# Side-chain swaps in a nanobody against MazF

The target is the mRNA interferase MazF from Flavobacteriaceae.

Target sequence: MKKGDIMLIPFPFTNLKGTKRRPAVILYKGESDVIVSFITSKIVRGNTQDLLVQPDVANGLKKPSLIKTHKIATLETELIIGKIGAINKDQIHELNLKLKRILGL

Starting nanobody, numbered sequentially along the chain: QVQLVESGGGLVQPGGSLRLSCAASGFNFSEYIMNWVRQPPGKGLEWVSAIGPFGGKPYYADSVEGRFTIIRDNDKKMVYLQMTSLKTEDTAVYYCARVTGGDDDDDDIGGDPEGQGTQVTVSS

All structures here are computed, and the effect of each swap is inferred from those predictions rather than measured.

## CDR1 and the target strand around K83

The first mutant carries I33S in the binder's first complementarity-determining region (CDR1). I33 rests against target L8, I81 and G82 and shares a backbone hydrogen bond with K83. With I33S, the predicted affinity falls sharply. No reliable binding pose emerges, probably because serine is too small and polar to cover this hydrophobic patch.

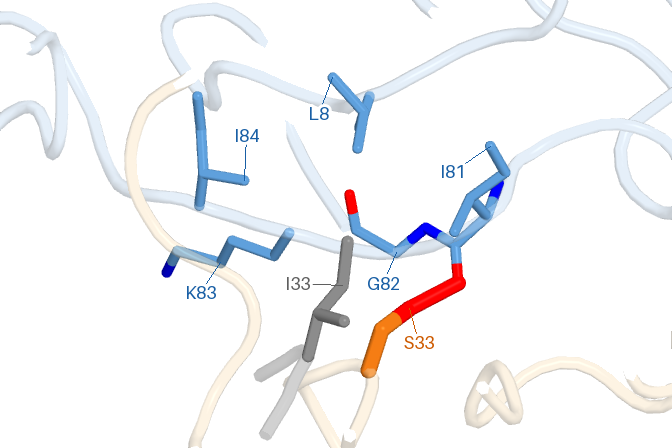
I33S beside target L8, I81, G82, K83 and I84, with the old side chain gray, the new one orange and target residues blue. In every panel, a dashed line is a polar contact in that particular model; the description keeps to bonds found in a majority of the models.

I33N replaces the same isoleucine, over target L8, I81 and G82, with an amide. Compared with the running best, still the starting design, it is predicted to reduce affinity greatly. Again the binder's placement is uncertain. Asparagine is closer to isoleucine in size, so the patch appears to need nonpolar character as well as volume.

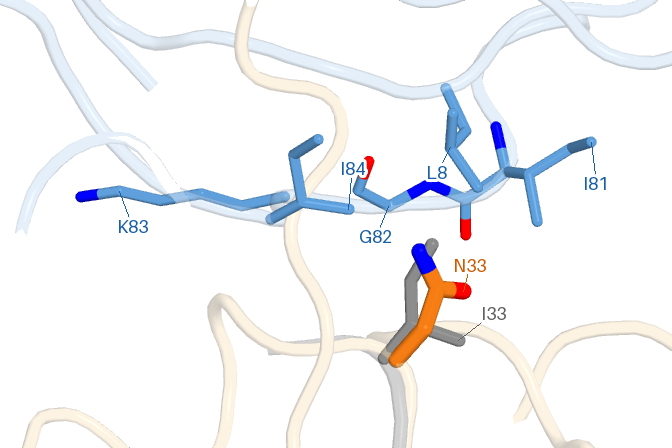
I33N, laid onto the earlier design's pose, near target L8, I81, G82 and K83.

## CDR3 and the target loop around G60

G101V adds a side chain in CDR3, where the glycine makes only a backbone hydrogen bond with target G60. With this swap, the binder is expected to bind much more tightly, and the mutant becomes the running best. V101 nestles against target P23 and I84, and its backbone bonds to both G60 and K62. It likely fills a hydrophobic space that glycine leaves empty.

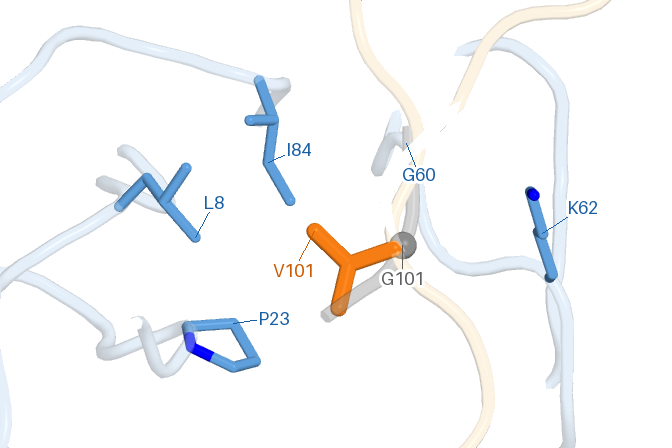
G101V among target L8, P23, G60, K62 and I84.

## Contacts around target I81, K83 and K62

P53L alters a CDR2 proline that lies against target G82. The modeled complex suggests that binding is essentially unchanged, and the swap is not kept. L53 retains that contact and adds a backbone hydrogen bond with target I81, while binder F54 trades target G82 for T77. Gains and losses may cancel.

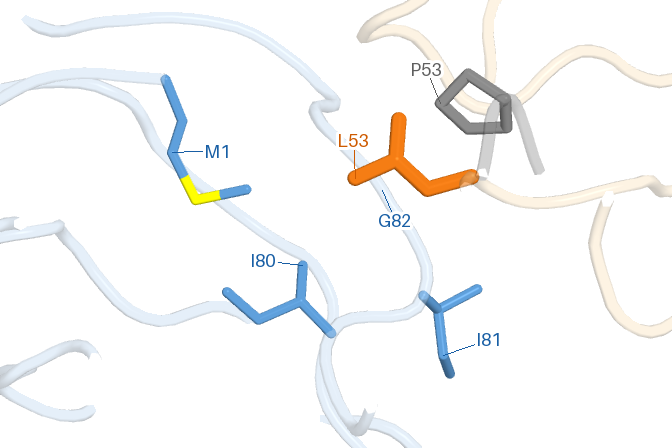
P53L beside target M1, I80, I81 and G82.

E31K reverses a charge in CDR1. E31 forms a salt bridge with target K83 and a hydrogen bond to the backbone of M1, though it sits near the like-charged D5. With E31K, the computed affinity drops steeply. Only the backbone bond with target K83 survives, suggesting that attraction to this lysine outweighs any repulsion from D5.

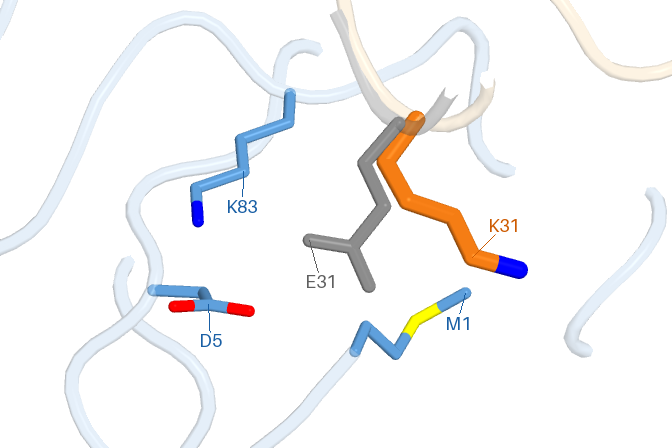
E31K near target M1, D5 and K83.

G110V enlarges a CDR3 residue that only grazes target K62. It is predicted to leave affinity about level with the running best, so glycine stays. V110 leans on target K62, whose salt bridge passes from binder D108 to D112, while binder V99 loses target I84. Contacts seem to be redistributed without net benefit.

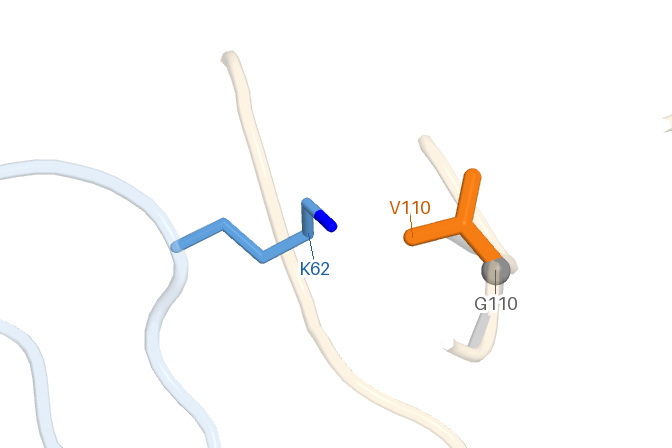
G110V beside target K62.

The next mutant combines V101E and D103Q. V101 sits against target P23 and I84, and D103 forms a salt bridge with target K63. With both swaps, the binder is expected to bind far less tightly. It has no dependable pose. A charge in a hydrophobic space and a missing salt bridge are both plausible causes, but their effects cannot be separated.

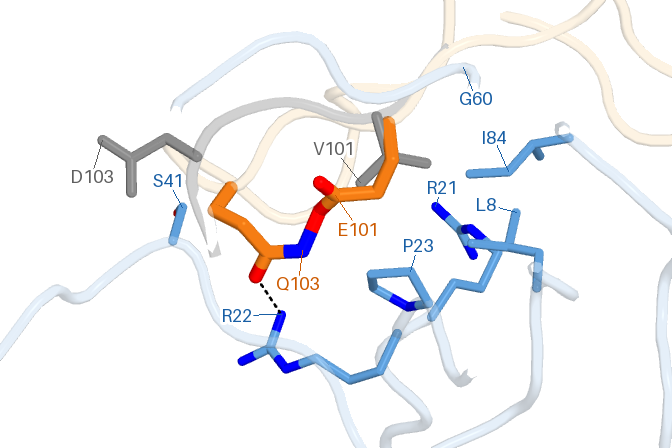
V101E and D103Q with target R21, R22, P23, S41, G60 and I84.

G52R puts a long side chain in CDR2, where glycine scarcely reaches target I81. The modeled complex suggests little change in binding, and the running best stands. R52 lies against target I81, but binder F54 loses contact with target M1 and G82, which may offset the gain.

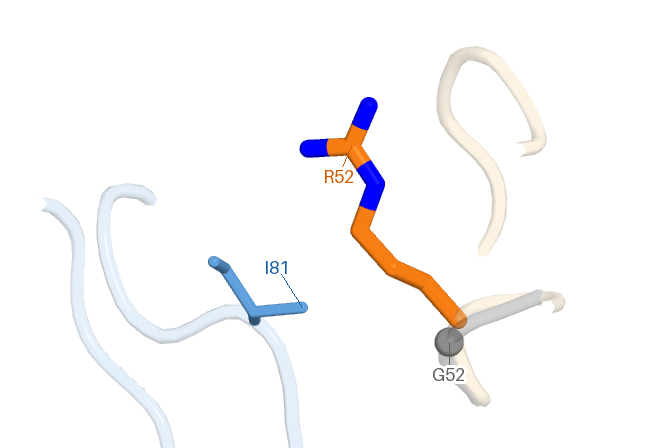
G52R beside target I81.

T100D replaces a CDR3 threonine resting on target G60 and K62. With T100D, the predicted affinity falls. Aspartate keeps those contacts and even forms a salt bridge with target K62, although binder D104 loses its bridge to target R22. The new ion pair may not repay the cost of stripping water from a carboxylate.

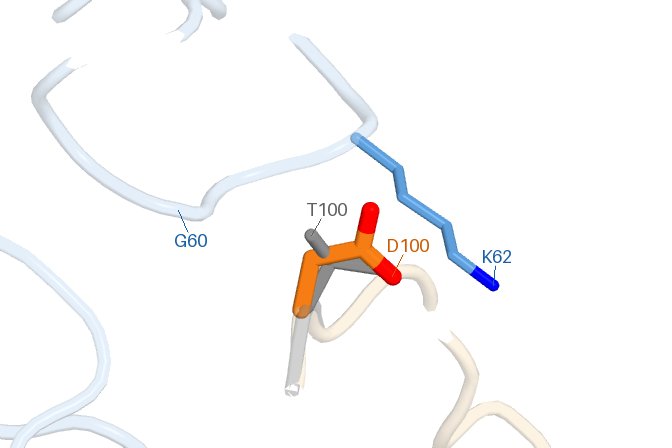
T100D beside target G60 and K62.

E31W and G102Y together introduce aromatic rings. E31 pairs with target K83, while G102 lightly brushes target S41, K62 and K63. Compared with the running best, the pair is predicted to reduce affinity greatly. W31 contacts target M1 and K83 without a salt bridge, Y102 meets target K62, and binder D104 loses hydrogen bonds to target T40 and S41. Either swap could be responsible.

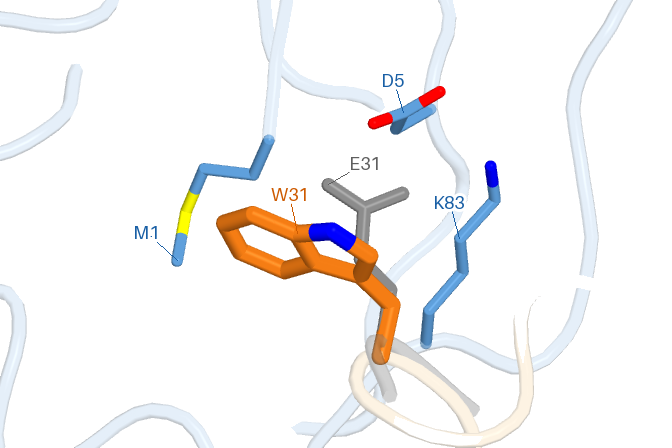
E31W near target M1, D5 and K83.

## Target L8, R21 and the neighboring strand

I109W changes a CDR3 residue that touches target L8 and R21 in the running best. With I109W, the binder is expected to bind more tightly, and the swap is carried forward alongside G101V. Tryptophan has the same partners, but its broad ring probably covers the leucine and the long arginine side chain more fully.

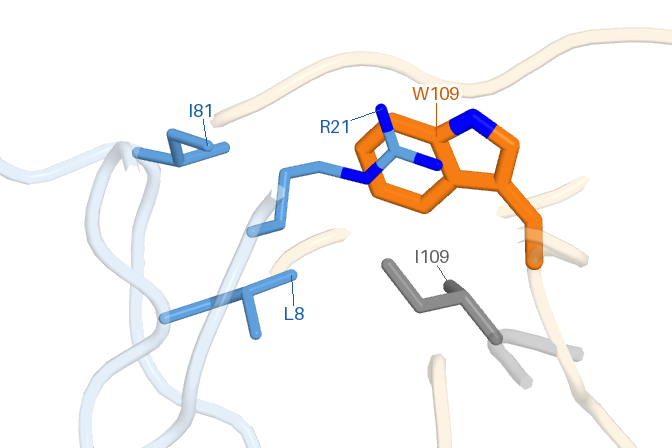
I109W beside target L8, R21 and I81.

N28D and P53A come together. N28 has no lasting contact with the target, and P53 lies against target G82. The modeled complex suggests that the pair tightens binding, and both join the running best. D28 takes over the salt bridge to target K83 from binder E31, A53 makes a backbone hydrogen bond with target I81, and binder Y59 also reaches that isoleucine. Neither swap can be credited alone, and P53L makes the same backbone bond without benefit.

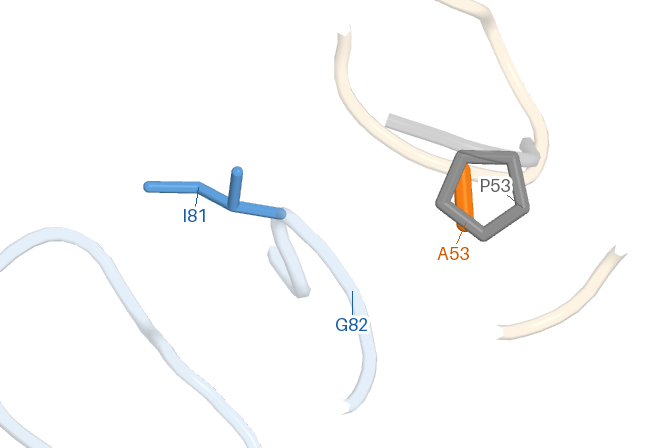
P53A beside target I81 and G82.

W109I returns isoleucine to the place where tryptophan covers target L8 and R21. With W109I, the computed affinity falls, so tryptophan stays. Isoleucine now reaches only R21, and binder D28 loses its bridge to target K83. The larger ring appears useful in this background too.

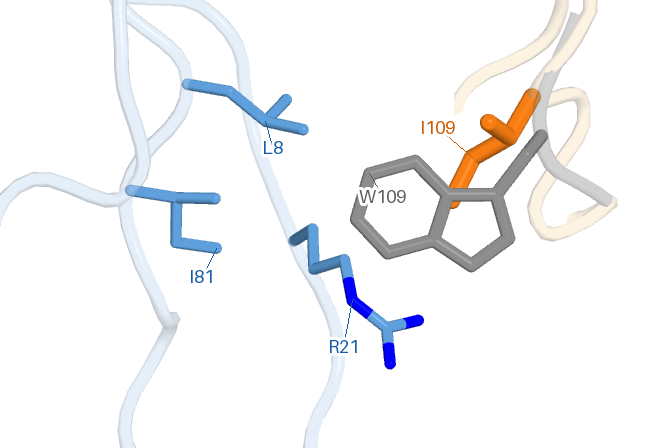
W109I beside target L8, R21 and I81.

## Binder loops facing target I81, K62 and K83

G52N revisits the glycine that just skims target I81. Compared with the running best, it is predicted to reduce affinity severely. N52 contacts target I81, while binder Y59 no longer does. Since the larger arginine is tolerated in an earlier background, bulk alone is an unlikely cause, and the contacts do not explain so large a loss.

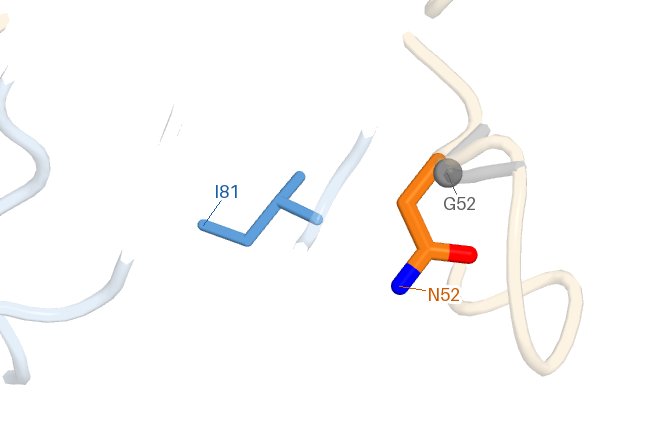
G52N beside target I81.

D112G removes a CDR3 carboxylate in marginal contact with target K62. With D112G, the binder is expected to bind about as tightly, and the swap is not retained. Glycine makes no persistent target contact, and binder Y59 leaves target I81. Both lost contacts seem to contribute little.

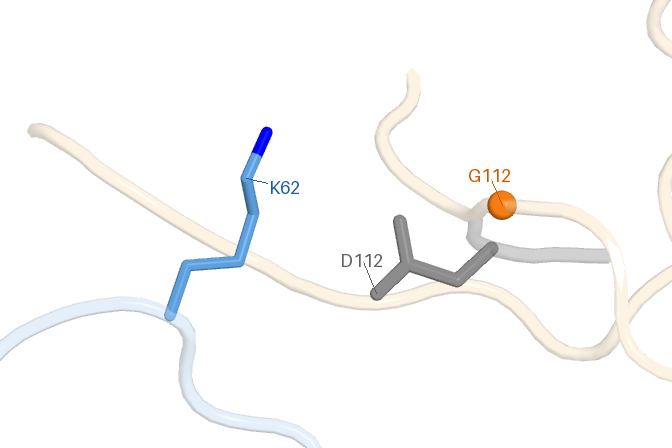
D112G near target K62.

Y32T and D105T alter CDR1 and CDR3 at once. Y32 spans target K83, I84 and G85, while D105 forms a salt bridge with target K42. The modeled complex suggests that the pair loosens binding greatly. T32 only grazes target K83, T105 only grazes target K20, and binder D28 and E31 lose side-chain contact with K83. Losses in both loops may contribute.

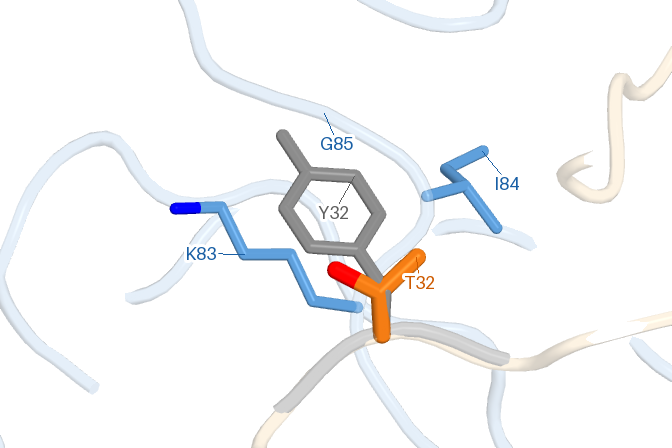
Y32T beside target K83, I84 and G85.

Y32V changes only the tyrosine lying across target K83, I84 and G85. With Y32V, the predicted affinity falls. Valine hardly reaches target K83, which again loses its salt bridge with binder D28 and its packing with E31. The ring likely both covers the strand and holds the lysine near its acidic partners.

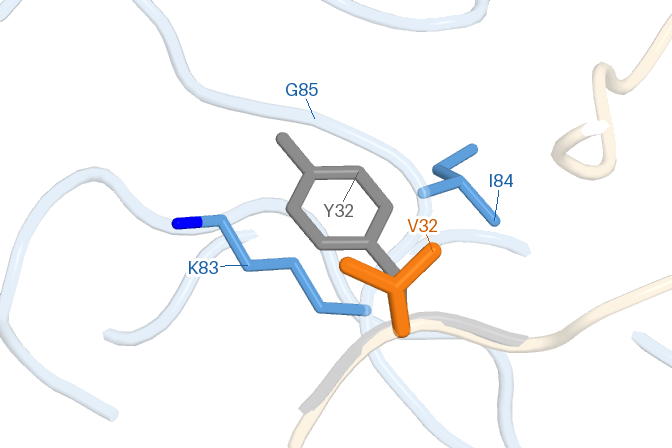
Y32V beside target K83, I84 and G85.

## The whole interface

The best design overall carries N28D, P53A, G101V and I109W, and is predicted to bind much more tightly than the start, with a confidently modeled interface.

Final sequence: QVQLVESGGGLVQPGGSLRLSCAASGFDFSEYIMNWVRQPPGKGLEWVSAIGAFGGKPYYADSVEGRFTIIRDNDKKMVYLQMTSLKTEDTAVYYCARVTVGDDDDDDWGGDPEGQGTQVTVSS

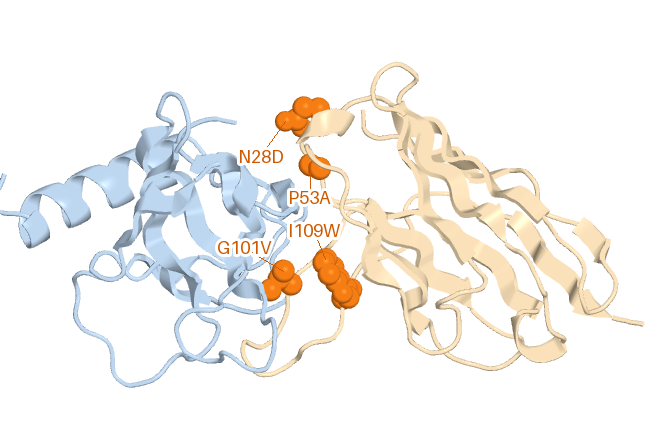
The final complex, with the target pale blue, the binder pale orange and side chains that differ from the start as orange spheres.

Against this target, the predictions favor nonpolar side chains backed by backbone hydrogen bonds: binder I33 over target L8, I81 and G82, and binder V101 against target P23 and I84. They also favor aromatic rings at binder position 32, along the target's K83 strand, and at 109, over target L8 and R21.

Around this core, the favored design is acidic. Binder D28 and E31 face target K83, while D103 and D105 pair with target K63 and K42 respectively, and D104 hydrogen bonds to target T40 and S41. Alanine at binder position 53 is supported only in combination with D28.

The predictions argue against polar residues at binder position 33, small ones at 32, lysine at 31, asparagine at 52, aspartate at 100 and probably a charge at 101. Extra bulk at 53 or 110 brings no expected gain, so a new contact is best weighed against those it displaces.